# Recognition of AMP nucleosidase by a nanobody

A protein surface that mixes charged and aromatic groups poses a double problem. Its rings reward a partner that shields them from water, while its charges are costly to bury unless they receive new polar partners. The site studied here, on AMP nucleosidase from an Ignavibacteria bacterium, was of this kind, with lysines, glutamates and aromatic residues spread over helices, a strand and nearby loops.

Target sequence: MNKIITIFGSSFPKPGKDEYEFACNLGKKLGKSGFDICNGGFYGTMEASAKGAAEAGISTIGVTIDSFGLKANKFIQTEIKCKNLFERISKLIELGDGYIILKGGTGTLLEFSAVWELANKKMIKKKPLVAYKDYWNDLVKLIDQRMILEKRDKGIVFLSDNIEEIVSYLKFCLEK

Starting nanobody (VHH, 112 residues): EVQLVESGGGLVQAGGSLRLSCVASGITLGENIFAWYRQPPGNERDWVATIGEYFTVYADSVKGRFTVSRDNAKNTLYLQMNSLEPEDTATYYCWDYNNRIWGQGTLVTVSS

Predicted structure:
């Protein structure tokens, strides 16, 4: 059974733009490395990563919300429909063996925070969490400083913006 | 005042070996995450290897030939490069993920 990487990110990026192309190349490299992909199933980085995965010949699971009135992008092979936002987030986390947080707004931040807290509480044991380096670095540093003050675990989030490094890190963590 | 200083670069024939050092000052290596990157002539900086407290990962192009290590007593990060090929020619940099600091780089030239 292939390990599943859940990718969170913005629906804003368009084909041909840097964020979209990064997500597409990431999906392709993950697929070529033997991972399956899970995401929110709609547009932007969700579409891009699913497109890259499809080019590598692997399956993508889309976890969608019916109330948005949107169709899953054409690269989704398996769609799981959820009733509301928190059910969708819960399913996205449950399906993932590891997580990548790309650039995004408050929706992406909510997902990031949920995964991070579950890892902090050891409720998702041995599941790696990667976040896009330059975008999330200052937030991660801020929160890690607070975690140190509270004598809790720091360094849960691995920061990277290099696709080969991200995929190599995930393989290291998940092939044990 | 955190500084990283690479050394050990030079000219080496294909098939040869070289060990690079990255000496940290103003910090202890400790549990920090460090990487080696390299910049081939006329190209962008590219990832080589990353070492953290509990993990070490390598780019496919160097896996099996390069080994990264750390010596906390000497506050030094190493890159052991074996079976060097002309495509390994580059300026090699160390990077500290925690302090977001690059070293100055050390040039490695692999002749055929």
């Amino acid at each position: 059974m292939n390990k599943i990487i859940t990718i969170f990110g913005s629906s804003f990026p368009k084909p041909g733009k840097d964020e979209y192309e990064f997500a597409c190349n990431l999906g392709k490299k993950l697929g070529k490395s033997g991972f399956d992909i899970c995401n929110g199933g709609f547009y932007g980085t969700m579409e891009a990563s699913a497109k890259g995965a499809a080019e590598a010949g692997i399956s993508t699971i889309g976890v969608t919300i019916d109330s948005f009135g949107l169709k899953a992008n054409k690269f989704i092979q398996t769609e799981i429909k959820c009733k509301n936002l928190f059910e969708r987030i819960s399913k996205l986390i449950e399906l993932g063996d590891g997580y990548i947080i790309l650039k995004g707004g408050t929706g992406t931040l909510l997902e990031f925070s949920a995964v991070w807290e579950l890892a902090n509480k050891k409720m998702i044991k041995k599941k790696p969490l990667v976040a896009y380096k330059d975008y999330w670095n200052d937030l991660v540093k801020l929160i890690d400083q607070r975690m140190i003050l509270e004598k809790r675990d720091k360094g849960i989030v691995f920061l990277s913006d290099n696709i080969e490094e991200i995929v190599s890190y995930l393989k290291f963590c998940l092939e044990k | 005042e955190v500084q990283l200083v690479e050394s050990g670069g030079g000219l080496v024939q294909a098939g040869g070996s070289l060990r690079l050092s990255c000496v940290a000052s103003g910090i202890t290596l400790g549990e920090n995450i460090f990487a080696w990157y390299r910049q081939p002539p006329g190209n962008e900086r590219d990832w080589v290897a990353t070492i953290g407290e509990y993990f070490t990962v390598y780019a496919d192009s160097v896996k099996g030939r390069f080994t990264v290590s750390r010596d906390n007593a000497k506050n030094t990060l190493y890159l052991q490069m074996n079976s060097l090929e002309p495509e390994d020619t580059a300026t090699y940099y160390c990077w500290d993920y925690n302090n977001r600091i690059w070293g100055q780089g050390t040039l490695v030239t692999v002749s055929s």

All structures and binding changes described here were computational predictions, not experimental observations. Numbering is sequential along each chain and follows no antibody scheme.

At the start, the binder's CDR2 and framework residue W47 lay against the target helix bearing E164, E165, S168, Y169 and F172. CDR1 reached target K154 and F158, while CDR3 met target N137, D138, K141 and E165. A script chose substitutions in the binder, and each mutant was compared with its parent, the best design so far, here called the template.

## 1. G52H

G52, in CDR2, had no steady contact with the target. The G52H mutant was predicted to bind far worse and was dropped. It could not be placed on the target with confidence. Lost contacts did not explain this, though the loop may have needed the small size or backbone freedom of glycine.

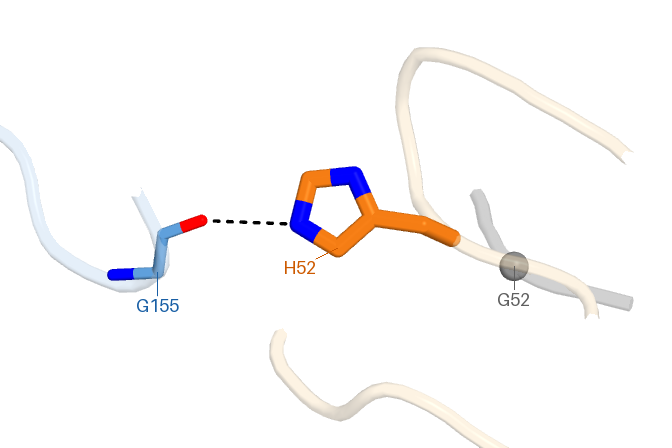
G52H near target G155, with the old side chain in gray, the new one in orange and target residues in blue. Only one of the repeated predictions is pictured each time, with dashes for its possible hydrogen bonds; the discussion ignores those that don't recur across predictions.

## 2. R100N

R100, in CDR3, rested against target N137 and formed a salt bridge with target D138. Relative to the template, R100N greatly weakened the predicted association. No reliable binding geometry emerged. Asparagine, short and neutral, probably could not match the reach of arginine along this helix.

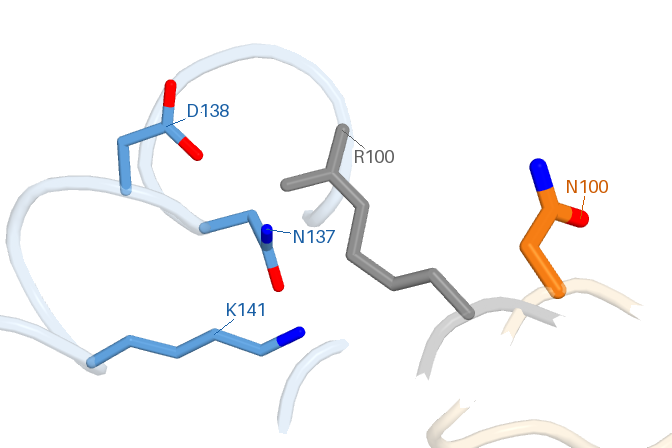
R100N beside target N137, D138 and K141.

## 3. E31D/T50R

E31, in CDR1, formed a salt bridge with target K154, and T50, in CDR2, hydrogen-bonded to target E165. For predicted binding, E31D/T50R was severely detrimental. The complex was too uncertain to interpret. Aspartate may have fallen short of the lysine, or arginine may have crowded the interface despite its complementary charge; the effects were not separated.

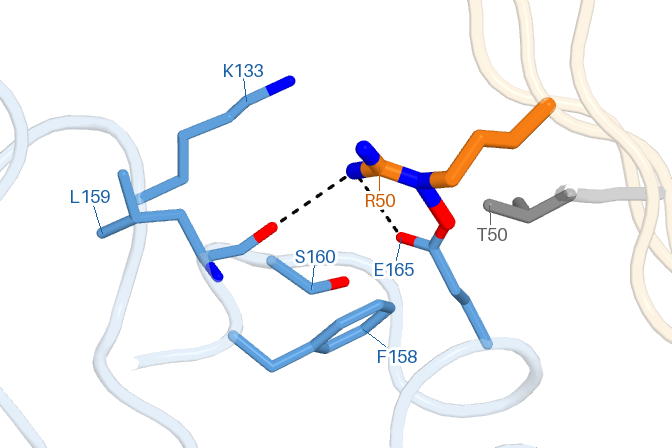
T50R among target K133, F158, L159, S160 and E165.

## 4. V57A

V57, in CDR2, lay against target S168 and F172. The computed verdict on V57A was far worse binding. No dependable pose was found. Removing two methyl groups probably left a gap where valine had covered the helix and its aromatic ring.

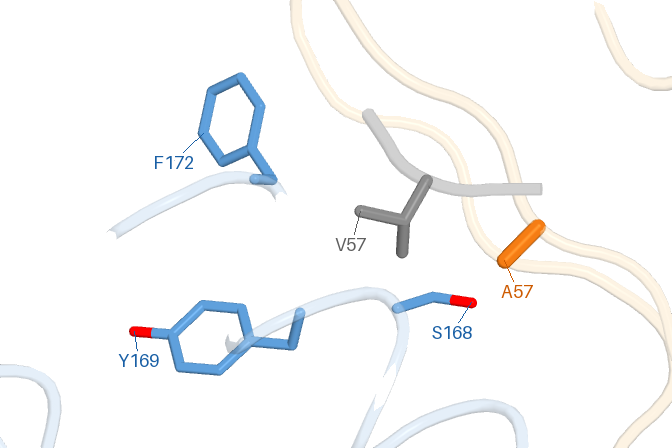
V57A facing target S168, Y169 and F172.

## 5. Y58N/W95P

Y58, in CDR2, only grazed target S168, as W95, in CDR3, did target K133. The predicted affinity of Y58N/W95P was far lower than the template's. Its placement was uncertain, and such faint contacts hardly explained the loss. Removing either ring, or constraining the backbone with proline, might have disturbed the nanobody's own structure.

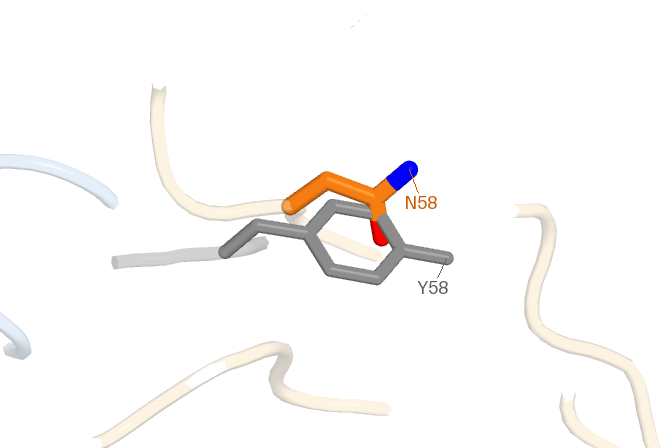
Y58N, with no target residue close enough to be drawn.

## 6. T50S/F55M

T50 hydrogen-bonded to target E165, while F55, also in CDR2, nestled among target F158, Y169 and F172. The T50S/F55M mutant was discarded, with much poorer predicted binding. It gave no trustworthy complex. Serine retained a hydroxyl and methionine remained nonpolar, which suggested that shape also mattered at one or both positions.

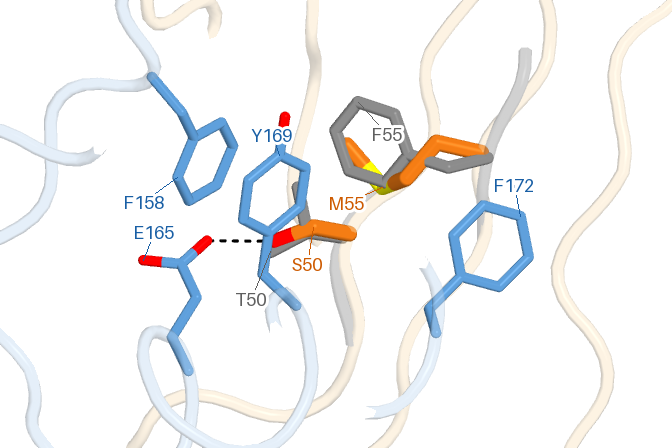
T50S/F55M with target F158, E165, Y169 and F172.

## 7. F55V/T56W

F55 occupied the target's aromatic cluster, and its neighbor T56 merely brushed target F172. Compared with the template, F55V/T56W weakened the modelled association. V55 still met target Y169 and F172 but lost F158, while W56 settled against F172. The added ring apparently did not make up for the missing one, although neither substitution was tested alone.

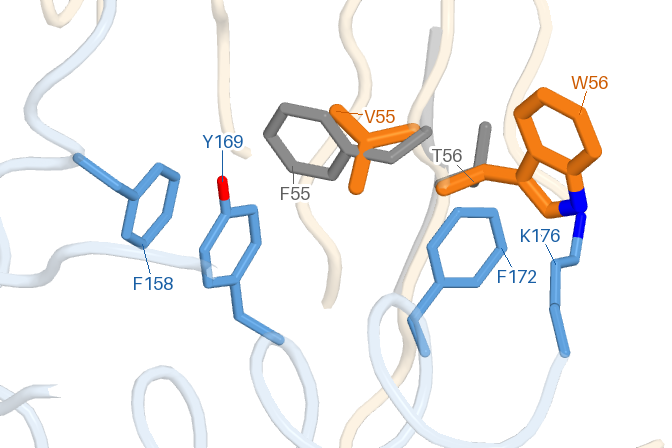
F55V/T56W with target F158, Y169, F172 and K176.

## 8. T50H

The hydroxyl of T50 partnered the carboxylate of target E165. As far as predicted binding went, T50H was highly detrimental. The mutant had no well-defined pose. Histidine can also donate a hydrogen bond, but its ring was probably too large for the space threonine occupied.

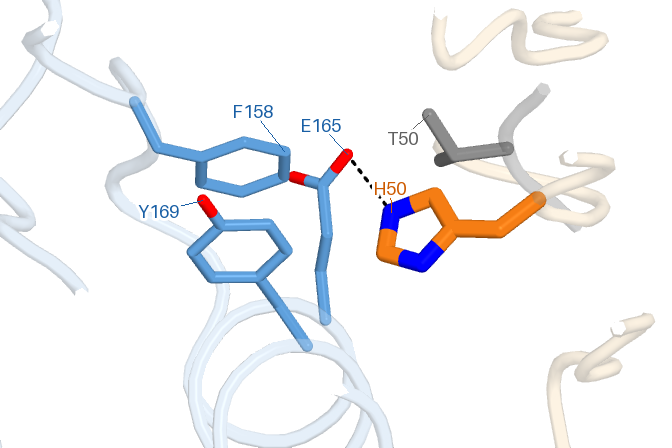
T50H near target F158, E165 and Y169.

## 9. A59N

A59, in CDR2, made only glancing contact with target E164. For A59N, the prediction was worse binding. N59 remained marginal to E164, and the backbone hydrogen bond between binder D60 and that glutamate disappeared. Plausibly, the amide shifted this segment without supplying a useful contact in return.

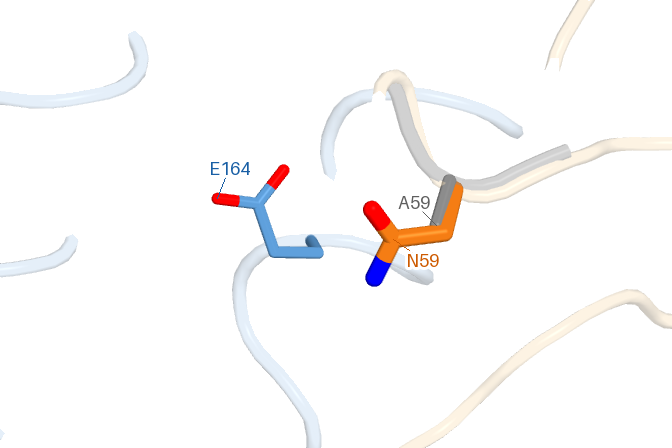
A59N beside target E164.

## 10. Y97V

Y97, in CDR3, lay against target E165 and hydrogen-bonded to it. The computed affinity of Y97V was lower than that of the template. V97 only skimmed target N137 and L159. A short, nonpolar side chain presumably lacked both the reach and the hydrogen-bonding group useful here.

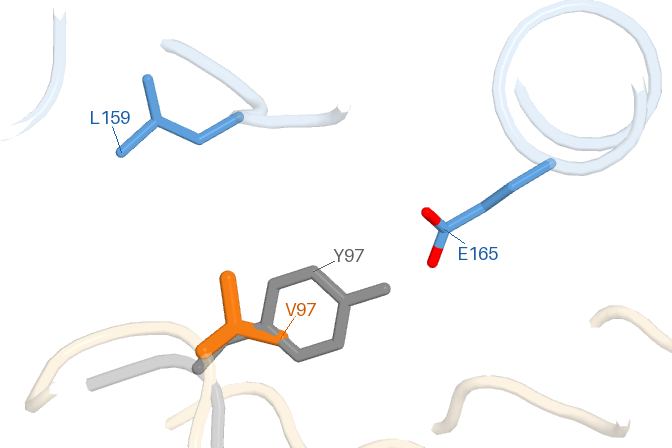
Y97V with target L159 and E165.

## 11. T50K

T50 offered target E165 a small, neutral hydrogen-bond donor. The T50K mutant was predicted to bind much more weakly and was set aside. No convincing complex was obtained. Although lysine can pair with glutamate, its long chain probably could not be accommodated at such close range.

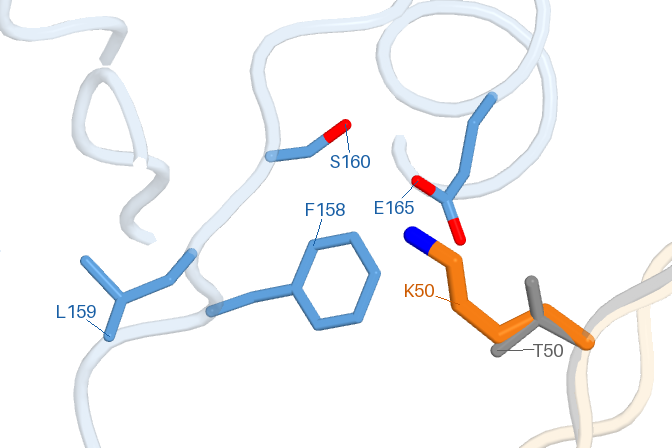
T50K laid onto the template's pose, with target F158, L159, S160 and E165.

## 12. Y54L/Y58L

The CDR2 tyrosines Y54 and Y58 lightly touched target F172 and S168, respectively. Relative to the template, Y54L/Y58L weakened the predicted association. The leucines made the same faint contacts, which left the result unexplained. One or both rings may have helped support the loop.

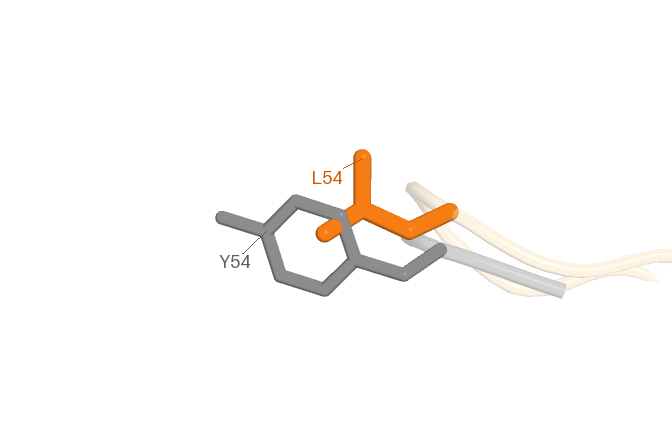
Y54L, with no target residue near enough to appear.

## 13. R100W

R100 contacted target N137 and paired with the charge of target D138. In terms of modelled binding, R100W was detrimental. W100 spread across target K133, D134 and N137, but the salt bridge was gone. This polar patch seemed to suit a flexible cation better than a broad aromatic ring.

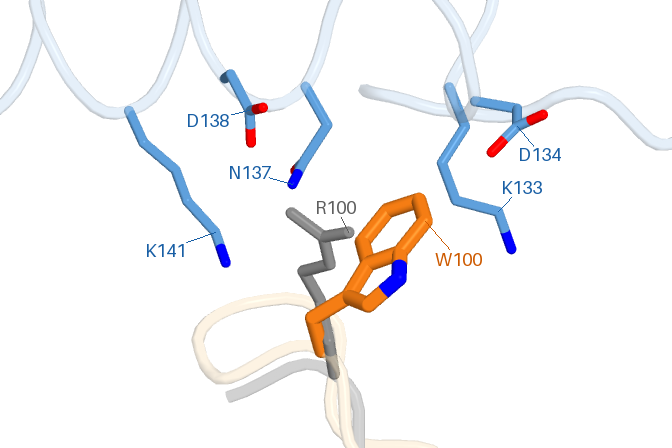
R100W with target K133, D134, N137, D138 and K141.

## 14. Y54H/F55Y

Y54 scarcely reached target F172, whereas F55 sat against target F158, Y169 and F172. The computed call on Y54H/F55Y was worse binding. Both new residues kept their predecessors' partners, so the contacts offered no explanation. Placing a hydroxyl in the aromatic cluster may have carried a cost, but H54 could equally have been responsible.

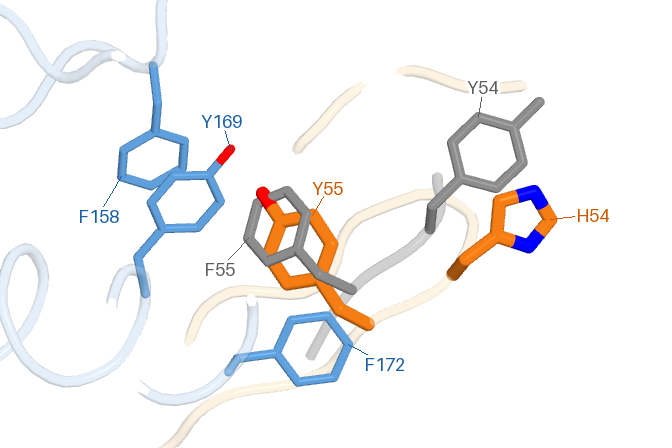
Y54H/F55Y with target F158, Y169 and F172.

## 15. T50W

T50, the partner of target E165, was replaced by the largest side chain. The expected affinity of T50W fell far below the template's. Its position on the target was unresolved. As with histidine, lysine and possibly arginine, excess bulk was the simplest inference.

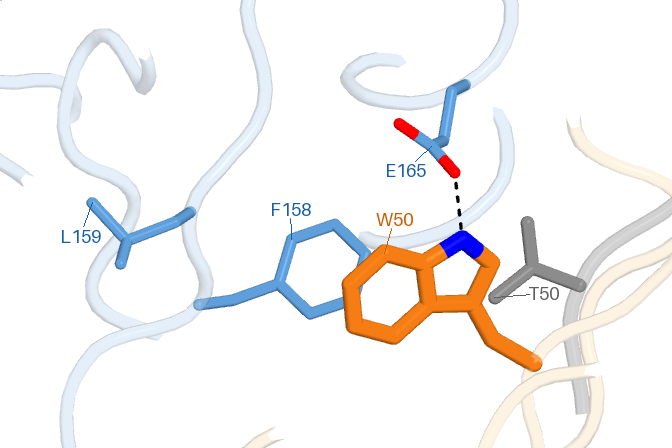
T50W near target F158, L159 and E165.

## 16. V57I/A59L

V57 covered target S168 and F172, while A59 hardly reached target E164. The V57I/A59L mutant was predicted to bind better and was kept as the new template. I57 retained the valine's partners and added target Y169. L59 now pressed against target E164, although the backbone hydrogen bond between binder D60 and E164 was lost. The larger aliphatic groups probably fitted the helix more closely, with leucine able to lie along the methylene groups of glutamate. Neither substitution could be credited separately.

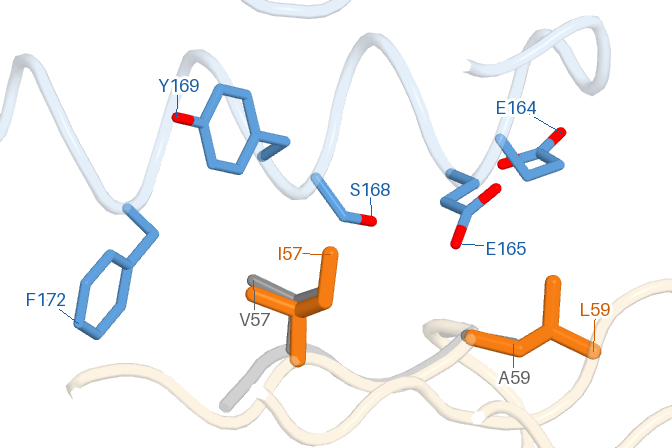
V57I/A59L along target E164, E165, S168, Y169 and F172.

## 17. Y97Q

In the new template, Y97 no longer bonded to target E165 and only brushed target L159. Relative to this template, Y97Q strengthened the predicted association, and it was carried forward with V57I/A59L. Q97 hydrogen-bonded to the backbone of target L159. Its flexible amide likely satisfied a polar group on the strand that tyrosine had not engaged and a valine side chain could not.

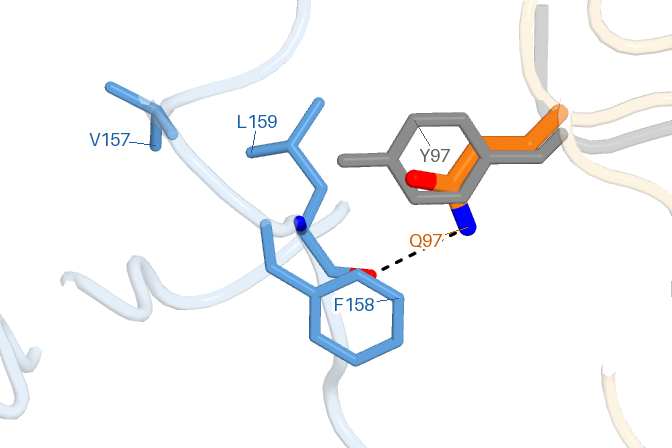
Y97Q beside target V157, F158 and L159.

## 18. E53Q

E53, in CDR2, made no persistent contact with the target. For predicted binding, E53Q was essentially neutral, and the template was retained. Q53 found no steady partner either, suggesting that this charge contributed little to recognition.

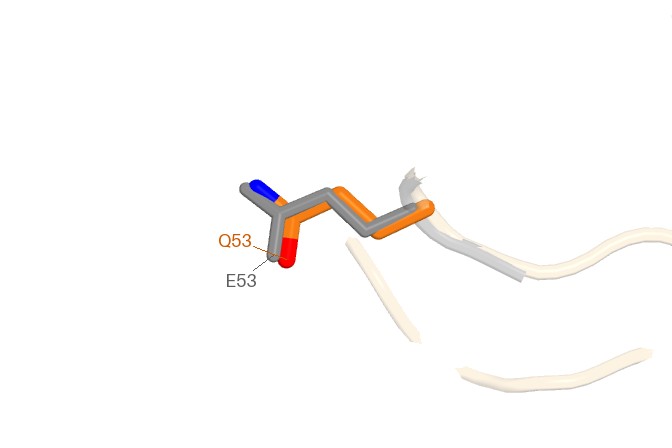
E53Q, with no target residue within drawing range.

## The resulting design

The best design was V57I/A59L/Y97Q. It was predicted to bind far better than the starting nanobody, and its interface was modelled with confidence.

Final sequence: EVQLVESGGGLVQAGGSLRLSCVASGITLGENIFAWYRQPPGNERDWVATIGEYFTIYLDSVKGRFTVSRDNAKNTLYLQMNSLEPEDTATYYCWDQNNRIWGQGTLVTVSS

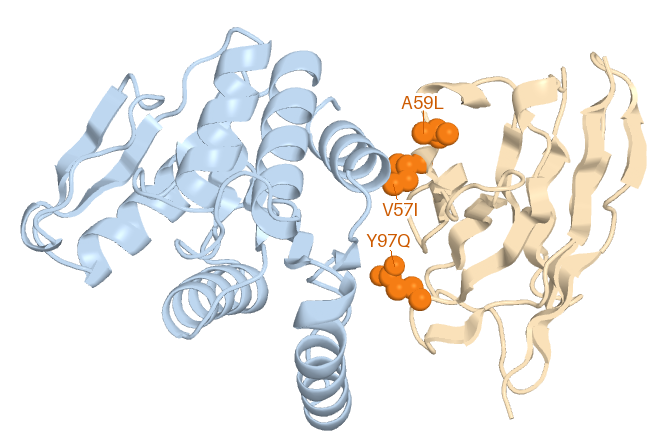
The final complex, with the target in pale blue, the binder in pale orange and the side chains of V57I/A59L/Y97Q as orange spheres.

## What the target asked of a binder

The predictions favored close nonpolar packing on the target's aromatic cluster of F158, Y169 and F172. Binder F55 spanned this cluster, assisted by I33 and I57, while binder W47 and L59 covered the helix around target E164. Phenylalanine at 55 was best retained, though its replacements were tested only alongside other substitutions. Branched aliphatic residues at 57 and 59 were favored as a pair, whereas shrinking 57 to alanine was very costly.

The favored polar groups were those whose size suited their partners: a compact threonine at binder position 50 for target E165, a glutamine at 97 for the backbone of target L159, and an arginine at 100 against target N137. That arginine's initial salt bridge was absent from the final model. Around these positions, binder E31 and D60 formed salt bridges with target K154 and K29, respectively, although D60 remained near the like charge of target E164. Binder Y37 hydrogen-bonded to target K133, and backbone hydrogen bonds joined binder Y58 and N98 to target S168 and K141.

The predictions argued against bulk at binder positions 50 and 52, even with a complementary charge at 50, against valine at 97, and against asparagine or tryptophan at 100. They also counselled caution with binder Y54, Y58 and W95, since every double mutant that replaced any of these rings fared worse, however little the rings had touched the target.